Design review of a nanobody against a CARD domain-containing protein

The target is a CARD domain-containing protein from Carangaria, possibly a single domain of it: MTEEKLKSVRTQFVSRVSEPVLQKLLDKLLECGVITDDEMDLSGTAKRAAKARVVIDTVRRKGSEASSALISALCEEDQWLSTELNLT

The starting nanobody, numbered sequentially rather than by an antibody scheme, is: DVQLVESGGGVVQPGGSLRLSCVASGYVSSILVTGWYRQAPGKEREKVAHIYFDGRTSYADSAKGRFTISRDESKNTVYLQMNSLRPEDTAAYYCRAIALPGFPEYWGQGTLVTVSS

Structure prediction before any mutation:
């Protein structure tokens, strides 16, 4: 399951994802409805690592559709990381 | 390769109602958002309503209180119930699907709604 895959790579995602990539992921997730405006606002007050935790945990807890959207967005925005995490 | 087909447009008097349908086919499991947009002659296309994969909805200010978007997942169909129609609602109405990031967006061919006295 895609949400289980996200859980398995959580630590690596949090340690490796850059702030610019996180912002692009948030924008895409908001546009396709995976995250709400309130969730976007809350993540905006967090520093990089805390923001990364909020993003991956919020998304994986919303199920397979949301988890697939994060994976697809990461593949689009950071091909290196997505490949290293076996998300491709 | 998602295809969207709209139906339900027509001519109605002010104050009347119409229900638009948008049937999706193909790779429908990739769809995260389905919505209705409209374009009046000489104007830009504008959002009317969205329905998200989790059932949330959002509406343009002009549609709030009068239009309702809904989904029947068993038929892969999204509806727009339009009540209390006004002449300014006259437009071509288009169904739009937003899929997973990295996939294209999809548009239907449109269905014409005319509200005239």
């Amino acid at each position: 399951m895609t949400e289980e895959k996200l859980k398995s790579v959580r630590t690596q995602f949090v340690s490796r994802v850059s702030e610019p990539v996180l912002q692009k992921l948030l924008d895409k997730l908001l546009e396709c409805g995976v995250i709400t405006d309130d969730e976007m606002d809350l993540s905006g007050t967090a520093k990089r690592a805390a923001k990364a935790r909020v993003v991956i945990d919020t998304v994986r807890r919303k199920g397979s559709e949301a988890s697939s959207a994060l994976i697809s967005a990461l593949c689009e925005e950071d091909q290196w990381l997505s490949t290293e995490l076996n998300l491709t | 390769d998602v295809q969207l087909v709209e139906s339900g447009g027509g001519v109605v008097q002010p104050g009347g109602s119409l229900r638009l349908s948008c049937v999706a086919s193909g790779y429908v499991s990739s769809i995260l958002v389905t919505g209705w947009y409209r374009q009046a002659p000489g104007k830009e296309r504008e959002k009317v309503a969205h329905i998200y994969f989790d059932g949330r909805t959002s509406y343009a200010d002009s549609a709030k209180g009068r239009f309702t978007i809904s989904r029947d997942e068993s038929k892969n169909t999204v509806y727009l119930q339009m009540n209390s129609l006004r002449p300014e609602d006259t437009a071509a109405y288009y169904c739009r699907a937003i899929a997973l990031p990295g996939f294209p967006e999809y548009w239907g061919q449109g269905t014409l709604v005319t509200v005239s006295s």

All structures and binding effects described here are computed and would need experiments to confirm them.

The first variant changes the binder's L to I at position 32, in CDR1, and R to S at position 56, in CDR2. Its predicted hold on the target is far looser. In the parent sequence, L32 rests against target C32, and R56 hydrogen bonds to the backbone of target G33. The variant has no reliable modelled placement, and the loss cannot be assigned to either change.

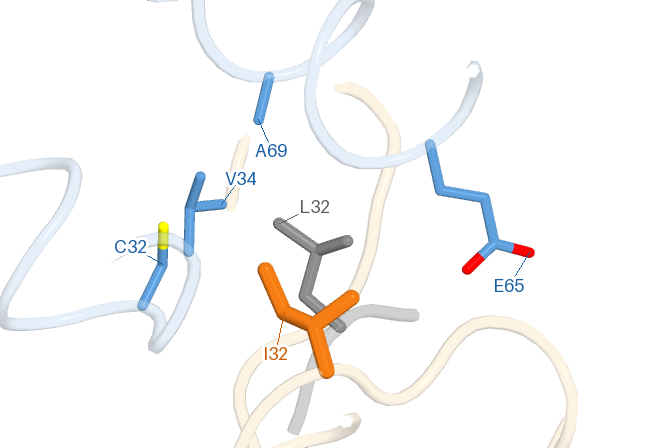
L to I at position 32, with the old side chain gray, the new one orange, and target C32, V34, E65 and A69 blue. These views use one predicted model apiece and draw its polar contacts as dashes; the text follows the consensus of the predictions, so the two can differ.

Changing R to T at position 56 on its own sharply reduces predicted binding. Again the binder finds no convincing position. Threonine can donate a hydrogen bond, but it is probably too short to reach the target's G33 backbone as arginine does.

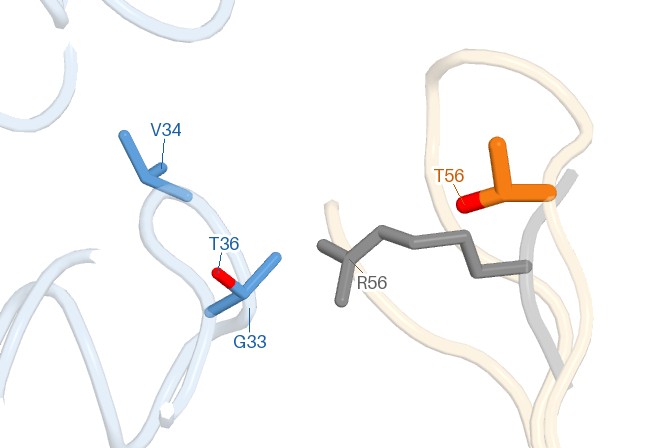
R to T at position 56, beside target G33, V34 and T36.

With F to R at position 53, in CDR2, and L to S at position 100, in CDR3, predicted binding is far worse than that of the parent sequence. F53 lies against target V34 and E65, and L100 against target S68 and A69. Making both polar plausibly removes useful nonpolar packing, but the variant's placement is too uncertain to show this, and the two effects cannot be separated.

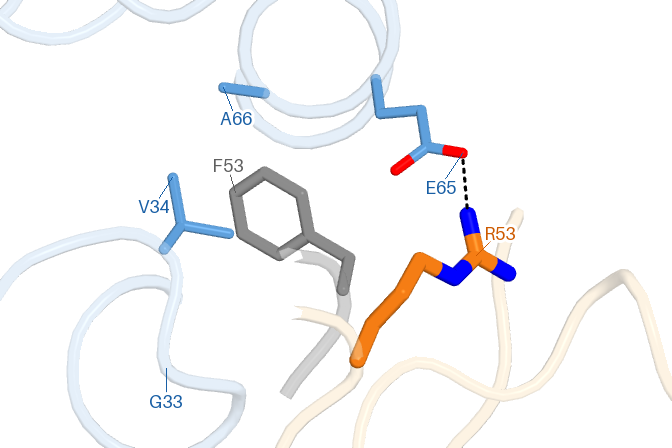
F to R at position 53, with target G33, V34, E65 and A66.

Placed in the parent sequence, L to V at position 100 appears favorable to predicted binding, and it is carried forward. Valine keeps the contacts with target S68 and A69 while the surrounding contacts shift. Binder P101 leaves target A69, S72 and A73, the backbone of binder G102 gains a hydrogen bond to target S72, and binder F103 and L32 pick up target K28 and V34 respectively. The smaller side chain may let CDR3 settle better along this helix.

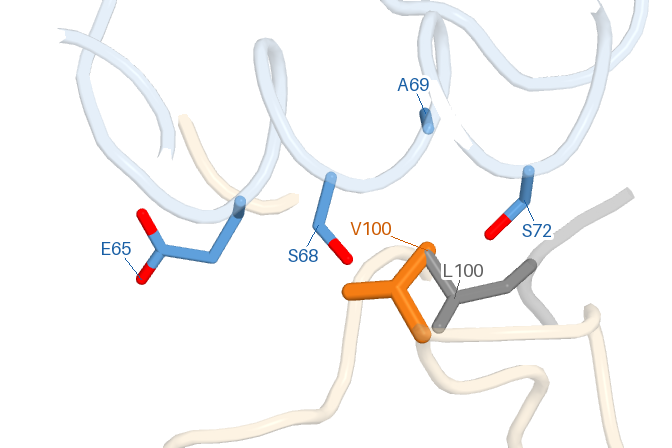
L to V at position 100, with target E65, S68, A69 and S72.

The next change is S to Y at position 30, in CDR1, and the computed hold is far looser. S30 makes no consistent contact with the target, and with tyrosine the binder cannot be placed with confidence. The contacts offer no explanation.

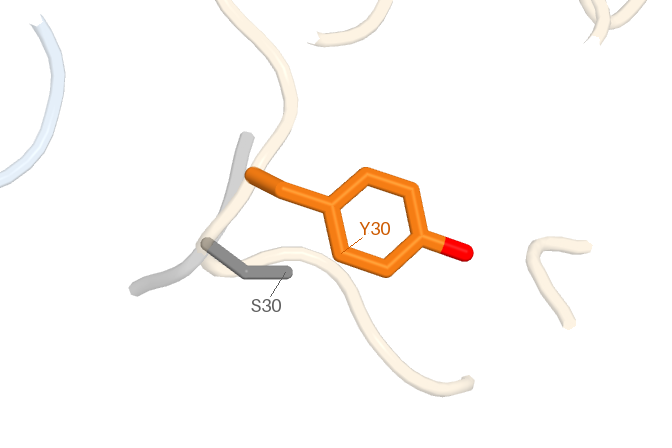
S to Y at position 30, with no target residue near enough to draw.

Changing F to L at position 103, in CDR3, leaves predicted binding about as it was. F103 spans target K28, A69, S72, A73 and E76. Leucine keeps A69, S72 and A73, while elsewhere binder F53 loses target E65. An aliphatic side chain seems sufficient to cover these small helical residues. The parent sequence stays as it is.

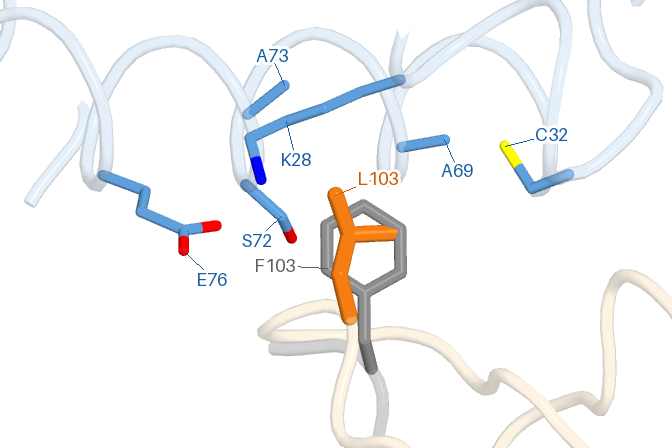
F to L at position 103, among target K28, A69, S72, A73 and E76.

After S to Y at position 30 and F to L at position 103 together, predicted binding is better than that of the parent sequence, and both are carried forward. Y30 now lies against target E65, and L103 covers target K28, A69, S72 and A73. Binder R96 gains a salt bridge with target E31, binder I98 also meets E31, and binder V33 meets target C32, while binder F53 gives up target E65 and A66. Neither change helps alone, so the gain belongs to the pair. Perhaps the smaller residue at 103 permits a seating in which the tyrosine fits.

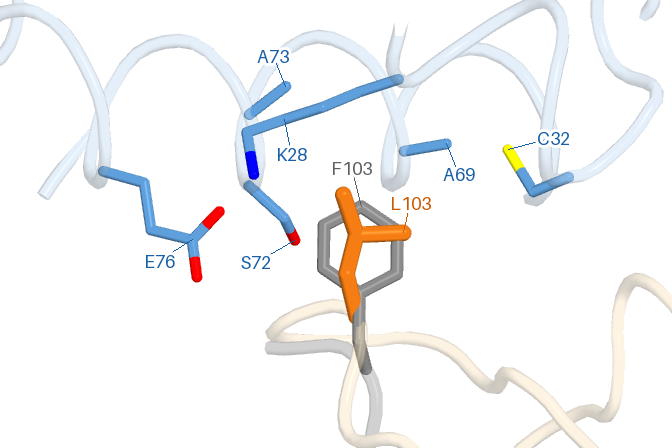
F to L at position 103 in the paired variant, with target K28, A69, S72, A73 and E76.

Combining V to T at position 33, in CDR1, with L to I at position 103 appears strongly unfavorable to predicted binding. T33 trades packing against target C32 for a hydrogen bond to its backbone, and I103 loses steady contact with the target. The binder shifts, losing its R96 salt bridge and the contact of its Y30 with target E65. New contacts, including binder P101 with target K28, do not compensate. Isoleucine's branching near the backbone may fit poorly, but neither change is tested alone.

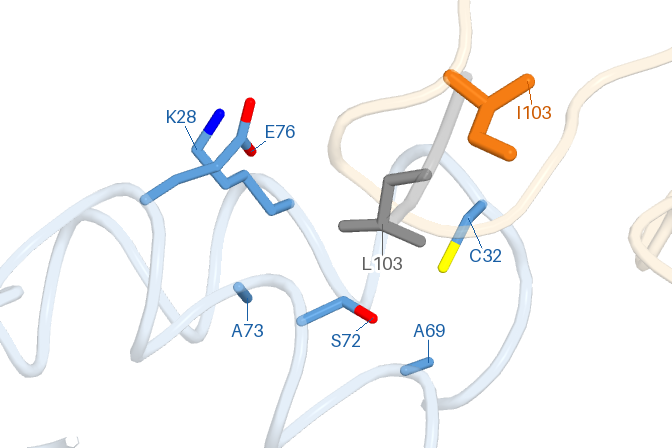
L to I at position 103, with target K28, A69, S72 and A73.

The change from V to M at position 33 makes the predicted hold tighter, and it joins the parent sequence. Both residues sit against target C32, and no contacts change elsewhere. Methionine's longer, flexible, nonpolar side chain may fit the cysteine more closely, although the contacts alone do not explain the gain.

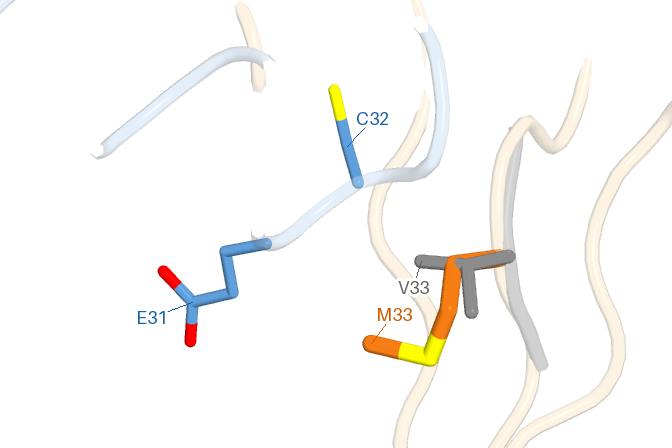
V to M at position 33, beside target E31 and C32.

Changing R to Y at position 56 greatly reduces computed binding. In this parent sequence, R56 both hydrogen bonds to the target's G33 backbone and leans on target T36. With tyrosine, no dependable binding arrangement emerges. Since a large ring fares poorly just as threonine does, this target loop probably favors arginine's combination of reach, flexibility and hydrogen bond donors.

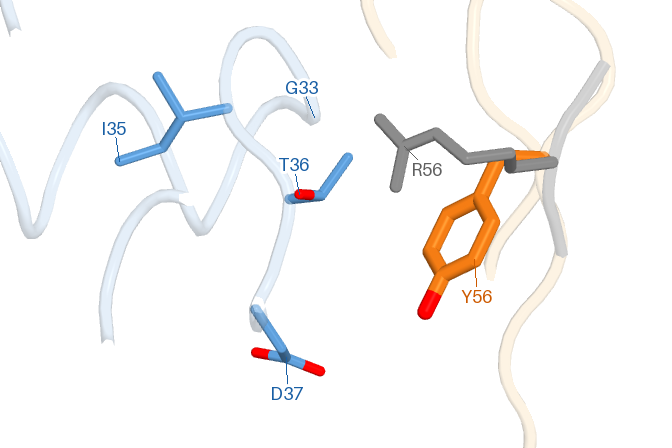
R to Y at position 56, laid onto the parent's pose, with target G33, I35, T36 and D37.

After M to S at position 33, predicted binding is far worse than that of the parent sequence. Serine only grazes target C32, where methionine makes steady contact, and binder I98 loses target E31. Taken with the valine comparison, this suggests that position 33 needs nonpolar bulk to cover the cysteine.

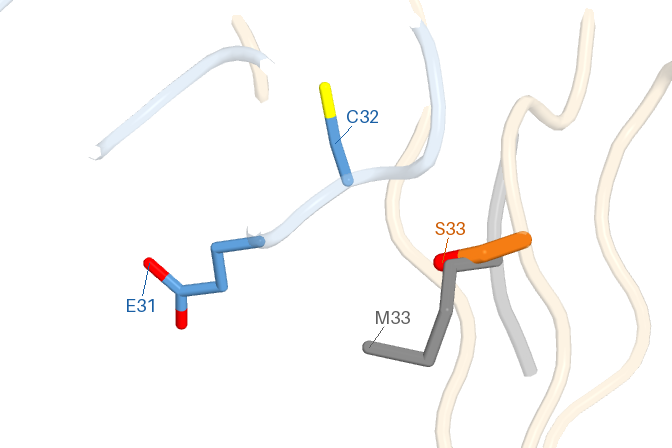
M to S at position 33, beside target E31 and C32.

Introducing M to H at position 33 with G to R at position 102, in CDR3, looks highly unfavorable to modelled binding. M33 covers target C32, and the G102 backbone hydrogen bonds to target S72. The variant gives no trustworthy structure of the complex. Histidine is more polar than methionine, and arginine may restrict a loop shape that glycine allows, so either could be responsible.

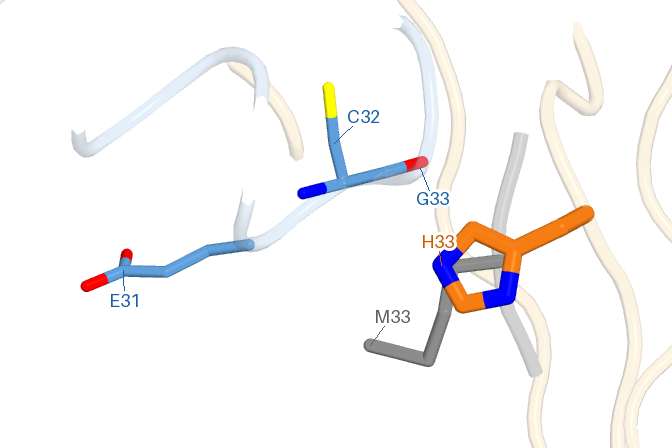
M to H at position 33, with target E31, C32 and G33.

The next change is L to V at position 32, and the expected hold is far looser. Binder L32 reaches both C32 and E65 on the target, whereas valine keeps only C32. Leucine's extra length apparently lets it bridge two helices. The same shortening that is favored at position 100 is costly here.

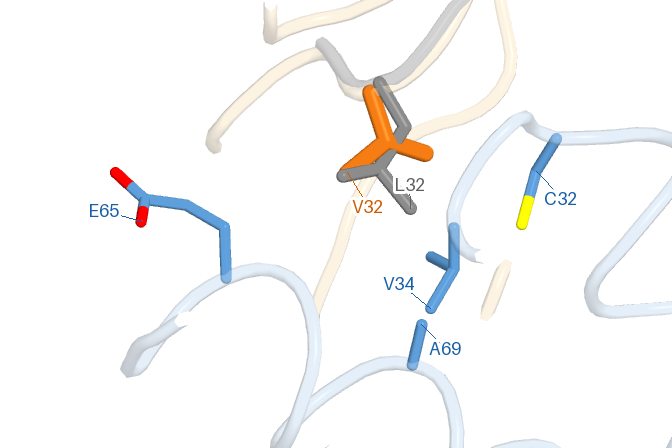
L to V at position 32, with target C32, V34, E65 and A69.

Changing L back to F at position 103 sharply reduces predicted binding. The ring adds target K28 and E76 to leucine's A69, S72 and A73, and binder L32 and F53 also gain contacts. However, binder M33 loses target C32, and binder R96 and I98 both lose target E31, which suggests that these interactions matter more than those gained. The result echoes the earlier variant that also holds Y30 alongside F103.

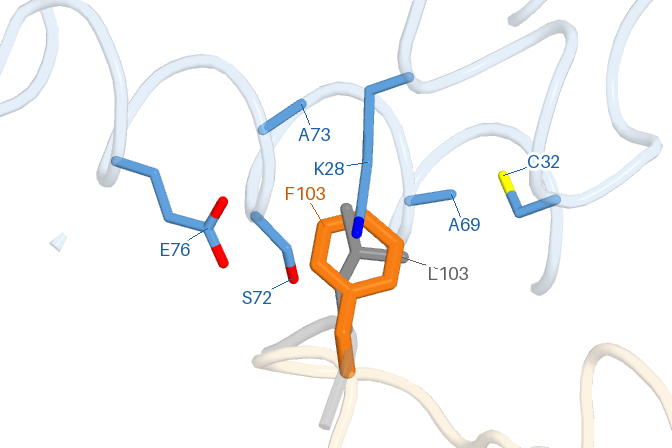
L to F at position 103, among target K28, A69, S72, A73 and E76.

With D to Q at position 54, in CDR2, predicted binding is on par with that of the parent sequence. Aspartate only brushes target G33, and glutamine only brushes target K62. The negative charge seems to matter little at this edge of the interface, and the parent sequence keeps D54.

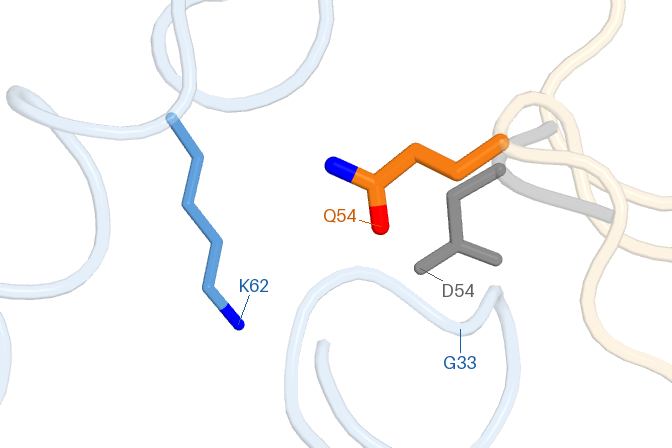
D to Q at position 54, near target G33 and K62.

Pairing F to W at position 53 with R to Y at position 56 appears very unfavorable to computed binding. The parent's F53 rests on target V34, next to the loop residues held by binder R56, and the variant cannot be reliably positioned. Tyrosine at 56 already causes a large loss alone, so this says little about tryptophan at 53.

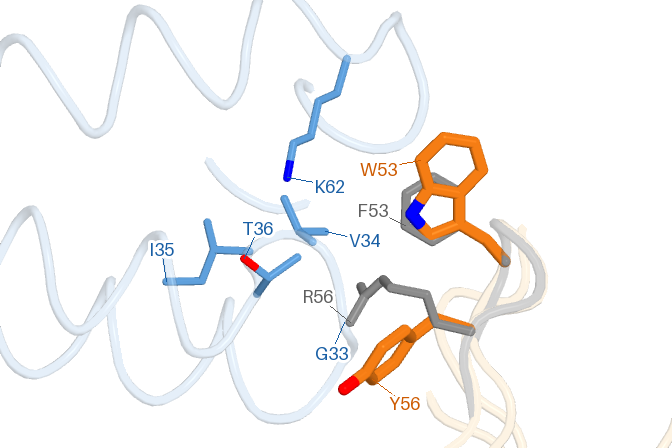
F to W at position 53 and R to Y at position 56, laid onto the parent's pose, with target G33, V34, T36 and K62.

The next variant changes P to R at position 101 and L to F at position 103, both in CDR3. Its predicted hold is far looser. P101 skims target S68 and S72, and arginine skims only S72. F103 adds target K28 and C32, and binder L32 and F53 gain contacts too, so the contacts do not explain the decline. Phenylalanine alone is already costly in this parent sequence, leaving arginine's effect unclear.

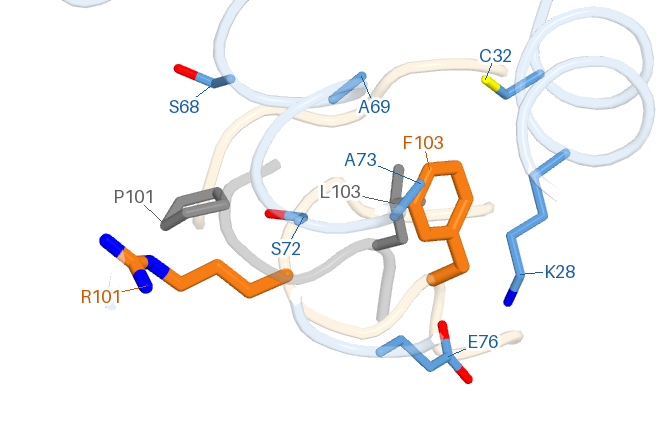
L to F at position 103 and P to R at position 101, with target K28, C32, S68, A69, S72 and A73.

Changing H to Y at position 50, in CDR2, reduces predicted binding. Histidine lightly touches target E31, while tyrosine makes no lasting contact. The larger ring may be harder to accommodate near that glutamate, but so faint a contact is thin evidence. H50 stays.

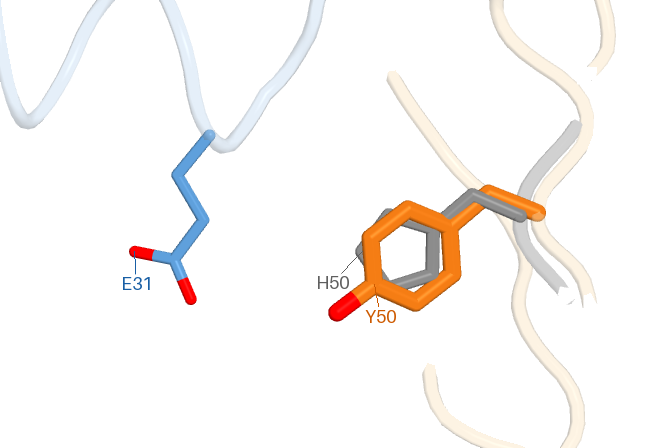
H to Y at position 50, near target E31.

The best design overall carries S to Y at position 30, V to M at position 33, L to V at position 100 and F to L at position 103. It is predicted to bind far better than the starting nanobody, with moderate confidence in its modelled interface. Its sequence is: DVQLVESGGGVVQPGGSLRLSCVASGYVSYILMTGWYRQAPGKEREKVAHIYFDGRTSYADSAKGRFTISRDESKNTVYLQMNSLRPEDTAAYYCRAIAVPGLPEYWGQGTLVTVSS

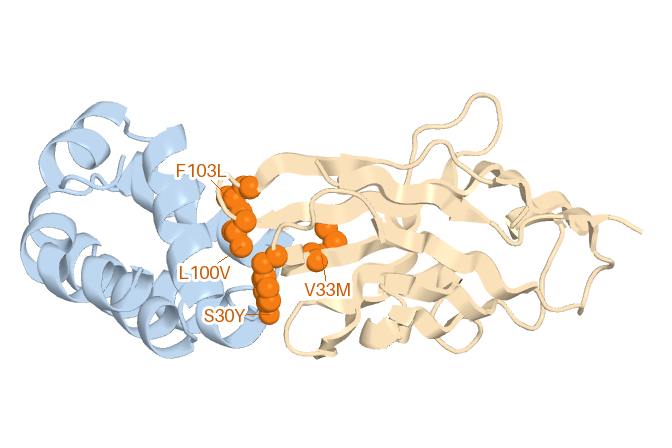
The whole final complex, with the target pale blue, the binder pale orange, and side chains that differ from the start as orange spheres.

The predictions favor a binder that covers target C32 with nonpolar side chains of sufficient length, namely leucine at binder position 32 and methionine at 33, with Y52 alongside. At the adjoining target loop they favor binder R56, which bonds to the G33 backbone and rests on T36. Binder F53 covers target V34, though it is never changed alone. Target E31 is held by a salt bridge from binder R96 and packing from I98, whose value is inferred only from changes elsewhere.

Along the target helix bearing S68, A69, S72 and A73, the predictions favor moderately sized aliphatic residues, V100 and L103 on the binder, with G102 supplying a backbone hydrogen bond. Binder Y30 against target E65 is favored in company with L103. They argue against combining Y30 with F103, shortening position 32 to valine, putting serine at 33 or tyrosine at 50, and replacing R56 with threonine or tyrosine. Added contacts do not by themselves improve predicted binding, and preserving the fit around target E31, C32 and G33 appears to count for more.